User: The target is acyl carrier protein from Paenibacillus: MDPSQQIRELIIEVTKLEQDTPFSPDLPLSELGLHSMRVVELIVKLETAFDIEISDDVTVEDFQTLQHIISLVEGILNE

The starting nanobody, numbered sequentially, is: QVQLQESGGGLVQAGGSLRLSCAASGSDFDNYASGWYRQAPGKQRELVAAILGKIGTIYANSVKGRFTISRDNAANTVYLQMNSLKPEDTAVYYCNVLERTSSGDIDVYWGQGTQVTVSS

Backbone model:
Amino acid sequence: MDPSQQIRELIIEVTKLEQDTPFSPDLPLSELGLHSMRVVELIVKLETAFDIEISDDVTVEDFQTLQHIISLVEGILNE
Amino acid sequence: QVQLQESGGGLVQAGGSLRLSCAASGSDFDNYASGWYRQAPGKQRELVAAILGKIGTIYANSVKGRFTISRDNAANTVYLQMNSLKPEDTAVYYCNVLERTSSGDIDVYWGQGTQVTVSS
């Protein structure tokens, strides 16, 4: 499965948006309702879905947009 | 069911330090994540720091380098060491625990909160 589509679906799930809600990869996810309170939940779902460990020293800003999250996950998967 | 109790808050001068504790009871810390959040008056609760269920940590950018989260699994306790405190760190601090259910759902348990006040 395409990682970007899978990540998009997880964001929609955590923010409780309707399935297939469109948004730009550059849109600040806080504008969709992904406040920092939900970021840890998203991380747990990402680690499970991709069987990865987000073990680097990260900040909330690393999860600011879909593109940031794609880059983070793909970076880990290409190790 | 998990019950969480925060402690260690108080009044401190800017530049000072505090250490918060979050003791869990009712179940073991065998869940996916635990963390510290804060809420200032009129603002939404925000992530300060979390320990992920594996080896990772995450910090809000505004506290990175000043705050350190740690966990003592034997004591079922999560700590937040807060150094170089600023007036903008003034808030009620809450701990939480995220527990993954067998169905893949996530249950969230919150503490009652402890006040941190940083005077200039």

Model: All structures and binding outcomes here are predictions from modelled complexes, not measurements.

User: Characterise the effect of serine in place of the binder's Thr57, in CDR2.

Model: Predicted binding is essentially unaltered, so the starting design remains the parent. Thr57 only grazes the target, whereas serine hydrogen-bonds to target Asp57 and pairs backbones with target Val58. Binder Lys64 loses its salt bridge to Asp57, which may cancel the gain.

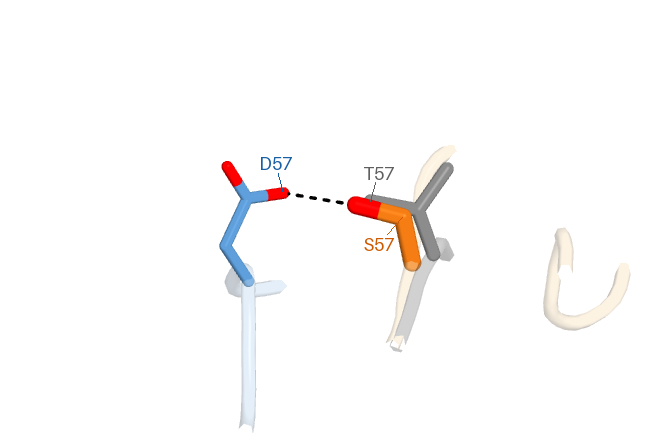
Serine in place of Thr57 near target Asp57, with the old side chain gray, the new one orange and target residues blue. Throughout, dashed lines are the polar contacts of just the one model drawn; the description keeps to bonds found in a majority of the models.

User: Is serine in place of Tyr59, also in CDR2, expected to keep, gain or lose binding?

Model: It is likely to gain binding, and becomes the parent. Tyr59 pairs backbones with target Val60, and serine extends that pairing to Val58. Binder Thr57 gains hydrogen bonds to target Asp56 and Asp57, and binder Leu52 reaches target Ile54. CDR2 seems to settle better along the target's strand, outweighing the loss of the Lys64 salt bridge and of binder Ala50's contact with target Val40.

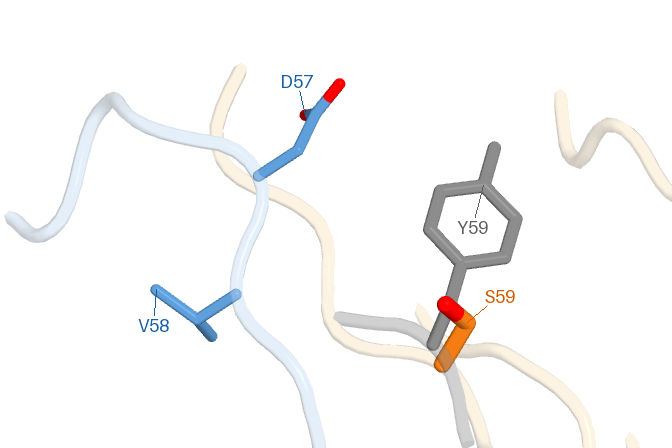
Serine in place of Tyr59, with target Asp57 and Val58.

User: Would lysine in place of Arg100, in CDR3, hurt the binder's grip?

Model: No, predicted binding holds steady, and the parent stays. Arginine packs against target Thr48 and hydrogen-bonds to it. Lysine, similarly long and positive, keeps the hydrogen bond and leans on target Val44 instead.

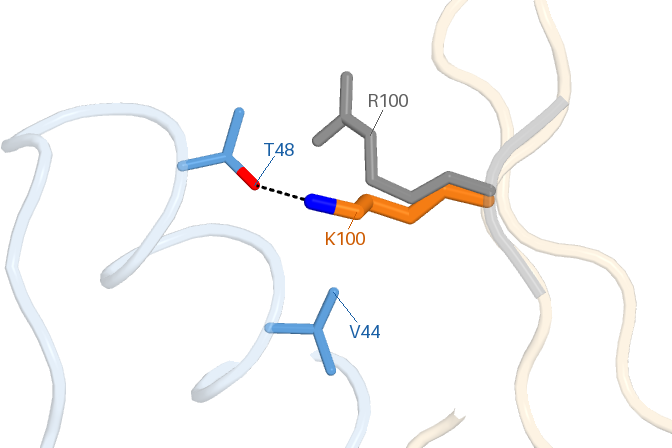
Lysine in place of Arg100, with target Val44 and Thr48.

User: Characterise a step combining methionine in place of Leu52, tyrosine in place of Gly56, threonine in place of Ser59 and alanine in place of Leu98.

Model: Predicted binding suffers severely, and the mutations are dropped. In the parent's CDR2, Leu52 rests on target Ile43 and Ile54, Gly56 skims target residues 54 to 56, and Ser59 pairs with the strand. In CDR3, Leu98 covers target Val40 and Glu41. The variant has no reliable modelled placement, so its contacts are unknown. Crowding by tyrosine or lost packing at alanine is plausible, but no single mutation can be blamed.

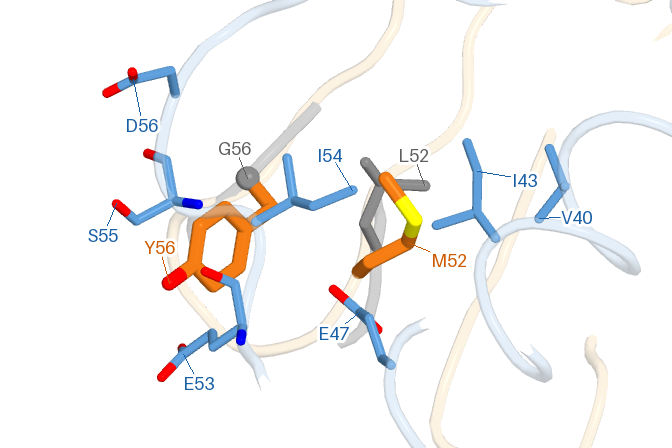
Methionine in place of Leu52 and tyrosine in place of Gly56, laid onto the parent's pose near target Ile43, Ile54, Ser55 and Asp56.

User: Should asparagine in place of Ser59 keep, gain or lose binding?

Model: It is likely to lose binding, so serine stays. Backbone pairing with target Val58 and Val60 survives, and binder Ile106 gains contact with target Glu41. However, binder Thr57 loses its backbone bond to target Asp56, suggesting that asparagine disturbs the neighbouring stretch of CDR2.

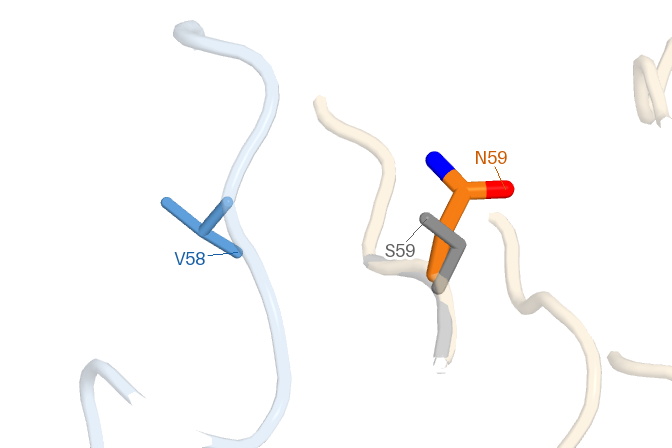
Asparagine in place of Ser59, with target Val58.

User: Would leucine in place of Ala33, in CDR1, weaken the grip?

Model: Yes, it is predicted to weaken binding, and is not kept. Alanine only brushes target Val40 and Val44, while leucine packs against Val44. Elsewhere, contacts reshuffle: binder Arg45 leaves target Met37 and takes over from Leu47 in bonding to target Ser36, and Thr57 loses its pairing with target Asp56. The longer side chain may nudge the whole binder aside.

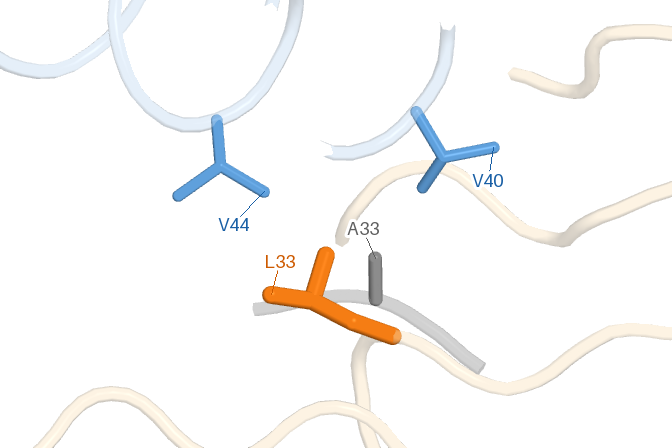
Leucine in place of Ala33, with target Val40 and Val44.

User: Characterise histidine in place of Tyr32, arginine in place of Gly56, leucine in place of Ile58 and leucine in place of Ile106, together.

Model: Predicted binding suffers, and the parent stays. Position 32 makes no lasting contact either way. Arg56 gains a salt bridge to target Glu47 and contacts with Glu53 and Ile54, while Leu106 covers much the same helix surface as isoleucine. But Leu58 loses isoleucine's packing on target Val60 and Phe63, and binder Thr57 loses its bonds to target Asp56 and Asp57. A looser fit along the strand may outweigh the new salt bridge, though no mutation is isolated.

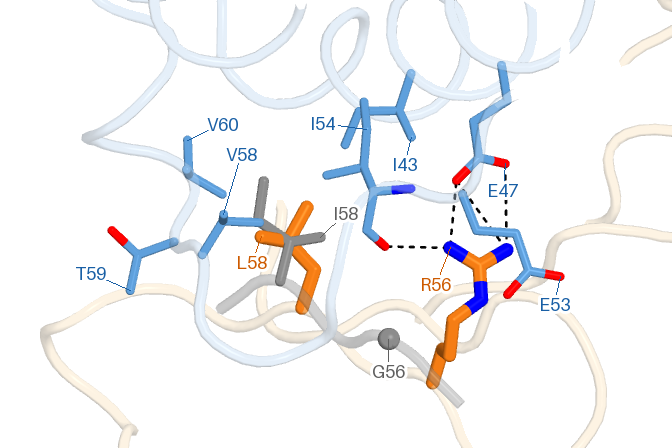
Leucine in place of Ile58 and arginine in place of Gly56, with target Glu47, Glu53, Ile54, Val58, Thr59 and Val60.

User: I'd like to know whether glycine in place of Arg100 keeps, gains or loses binding.

Model: It is likely to keep it, leaving the parent unchanged. The packing and hydrogen bond with target Thr48 vanish without replacement. Since both lysine and glycine are tolerated, this side chain probably contributes little.

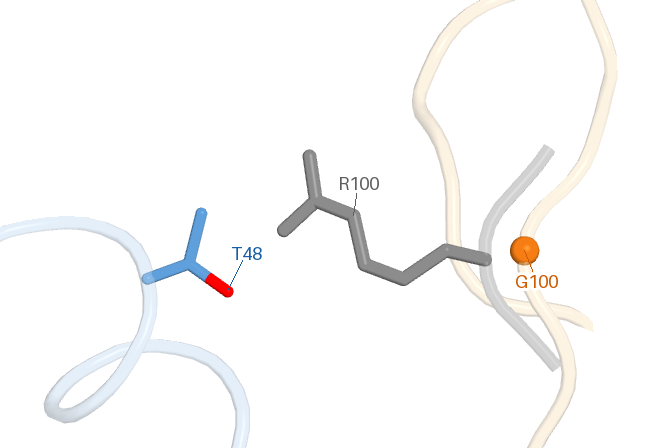
Glycine in place of Arg100, with target Thr48.

User: Would proline in place of Ala33 hurt binding?

Model: No, it is predicted to improve it, and this becomes the parent. Proline turns alanine's glancing touch into packing on target Val44, without the reshuffling seen with leucine. Its compact ring may fit the space better, and could also stiffen CDR1.

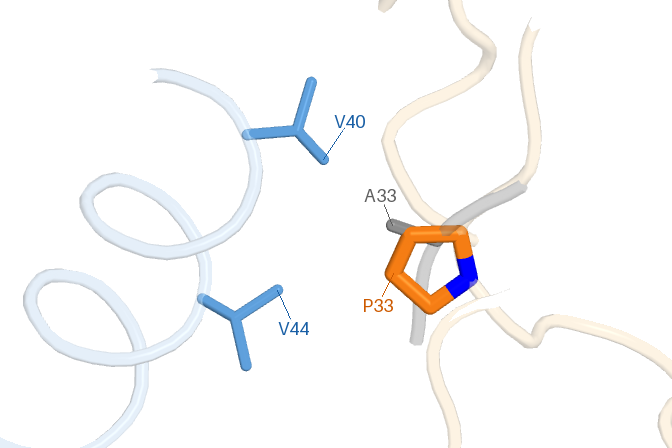
Proline in place of Ala33, with target Val40 and Val44.

User: What is the effect of valine in place of Ile58?

Model: Predicted binding is about the same, so the parent stays. Both residues pack on target Val58, Thr59 and Val60. Valine trades target Phe63 for Ile43, and binder Leu47 gains contact with Val60. Either branched, nonpolar side chain appears to suit this hydrophobic patch.

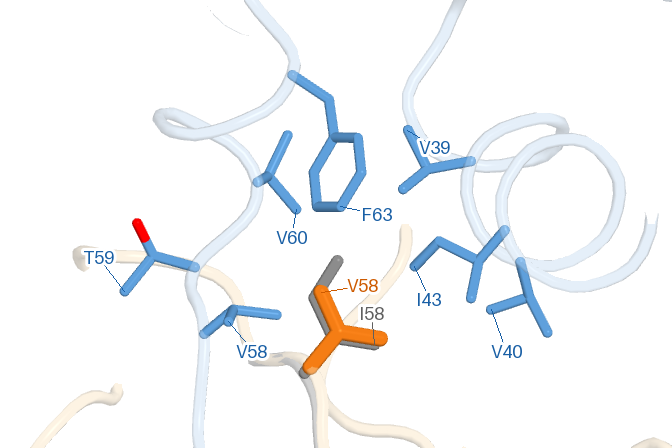
Valine in place of Ile58, with target Ile43, Val58, Thr59, Val60 and Phe63.

User: Take glycine in place of Lys54, valine in place of Ile58, proline in place of Ser103 and tyrosine in place of Ile106. Is binding kept, gained or lost?

Model: A gain is likely, and all four mutations enter the parent. In CDR2, position 54 still only skims target Glu53, and valine repeats its earlier trade. In CDR3, Pro103 lightly touches target Thr48, where serine had no lasting contact. Tyr106 keeps isoleucine's packing on target Glu41, Val44 and Lys45 and adds a hydrogen bond to Glu41. Binder Gly104 gains a backbone hydrogen bond to Lys45, and Asp105 a salt bridge to it. Valine alone was neutral, so a better seated CDR3 is a plausible cause, but the credit cannot be divided.

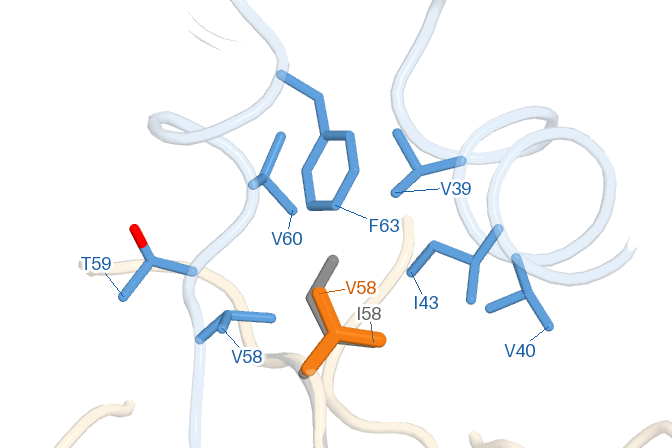
Valine in place of Ile58 within the combined step, with target Ile43, Val58, Thr59, Val60 and Phe63.

User: Would phenylalanine in place of Leu98 loosen the grip?

Model: No, binding should hold steady in the model, and leucine stays. The ring covers target Val40 and Glu41 just as leucine does, so the extra bulk finds no new partner. Binder Asp105 loses its salt bridge to target Lys45, with little apparent cost.

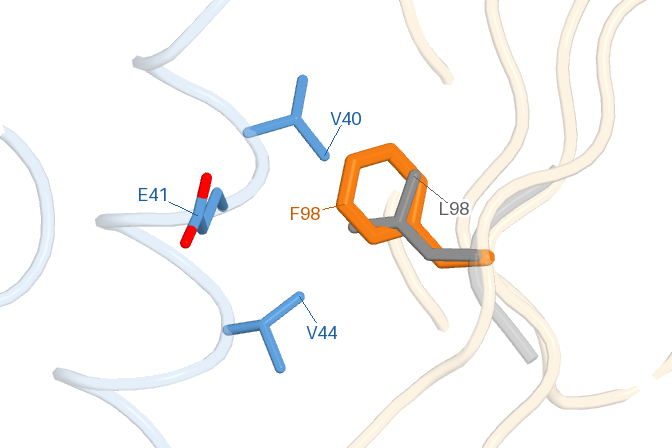
Phenylalanine in place of Leu98, with target Val40, Glu41 and Val44.

User: Characterise the effect of glutamate in place of Tyr106.

Model: Predicted binding falls sharply, so tyrosine stays. Glutamate forms a salt bridge with target Lys45 but gives up tyrosine's packing along the helix and its hydrogen bond to Glu41. It probably covers Val44 poorly and may be repelled by Glu41. Distant contacts shift too, with binder Leu47 and Thr57 losing backbone bonds to target Ser36 and Asp56, respectively.

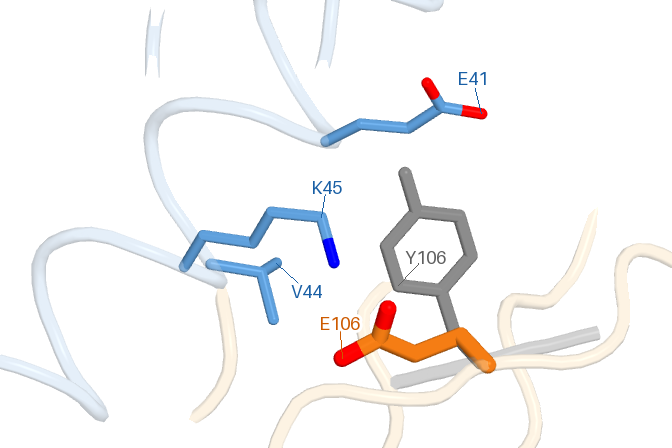
Glutamate in place of Tyr106, with target Glu41, Val44 and Lys45.

User: Is leucine in place of Asp28, in CDR1, expected to keep, gain or lose binding?

Model: It is likely to keep it, and is not carried forward. Neither residue makes lasting contact with the target, which probably explains why removing the charge matters so little.

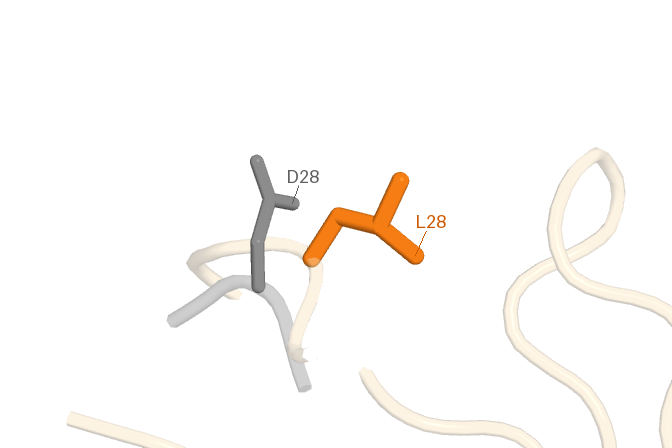
Leucine in place of Asp28, with no target residue close enough to draw.

User: Would asparagine in place of Ile55, in CDR2, hurt binding?

Model: No, predicted binding is steady, and the parent stays. Isoleucine grazes target Glu53 and Ser55, and asparagine only Ser55, while binder Val58 loses contact with target Thr59. Position 55 seems too peripheral for its polarity to matter much.

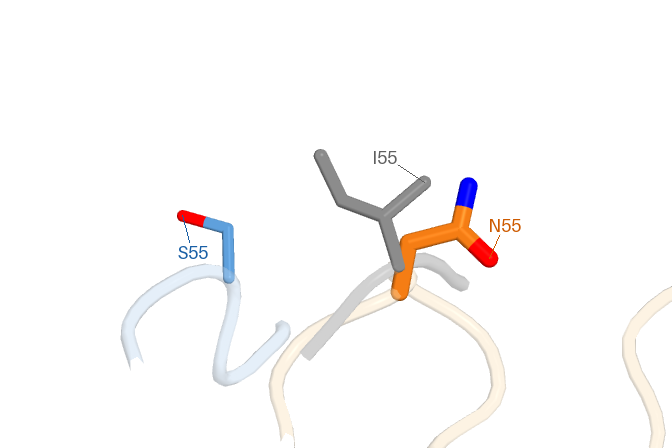
Asparagine in place of Ile55, with target Ser55.

User: Characterise the effect of isoleucine in place of Ser59.

Model: Predicted binding is little changed, so serine stays. Isoleucine preserves the backbone pairing with target Val58 and Val60 and packs on Thr59. Binder Leu47 and Asn61 gain contacts with target Val60 and Glu61, respectively, but binder Val58 loses target Ile43 and Thr59. Size alone therefore does not seem to govern position 59, and the contacts only partly explain its preferences.

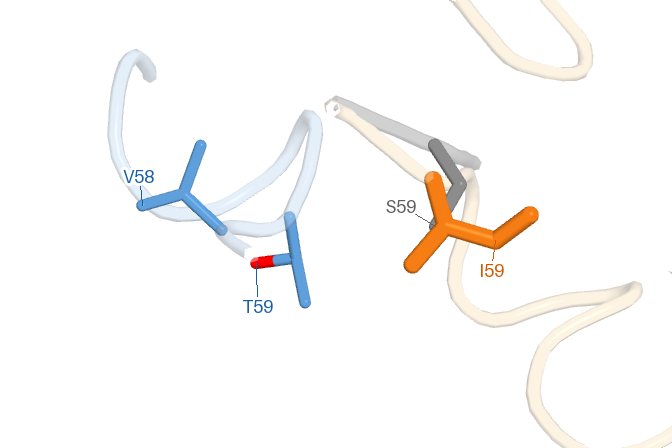
Isoleucine in place of Ser59, with target Val58 and Thr59.

User: Which design is best overall?

Model: The current parent, carrying Pro33, Gly54, Val58, Ser59, Pro103 and Tyr106, has a confidently modelled interface and is predicted to bind far better than the start: QVQLQESGGGLVQAGGSLRLSCAASGSDFDNYPSGWYRQAPGKQRELVAAILGGIGTVSANSVKGRFTISRDNAANTVYLQMNSLKPEDTAVYYCNVLERTSPGDYDVYWGQGTQVTVSS

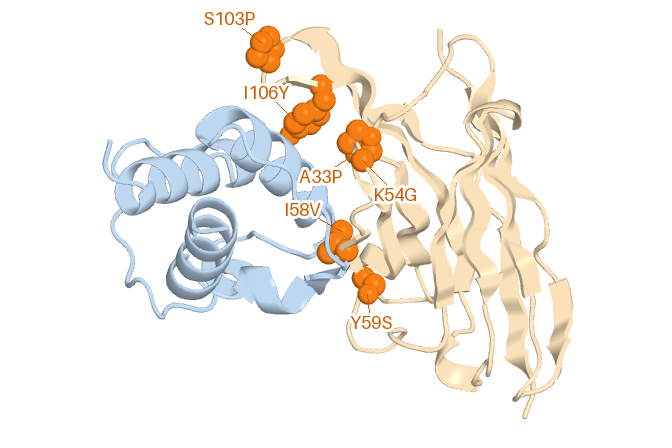
The final complex, with the target pale blue, the binder pale orange and side chains that differ from the start as orange spheres.

User: What does this target want from a binder?

Model: The predictions favor a CDR2 that pairs its backbone, through Thr57 and Ser59, with the target's Asp56 to Val60 stretch. Serine or isoleucine suits binder position 59, and valine or isoleucine suits 58, with Leu52 adding nonpolar packing on target Ile43 and Ile54.

Against the target's helix, they favor compact proline at binder position 33, leucine or phenylalanine at 98, and a side chain at 106 with ample nonpolar surface, such as tyrosine, which also bonds to target Glu41. Framework residues Tyr37, Arg45 and Trp110 surround target Met37, and Leu47 meets target Ser36 and Val40, though none of these is varied. Binder positions 28, 55 and 100 appear tolerant.

They disfavor leucine at 33, asparagine or tyrosine at 59, and especially glutamate at 106. Avoid trading packing or backbone pairing for a salt bridge, since the variants that do so are predicted to bind worse.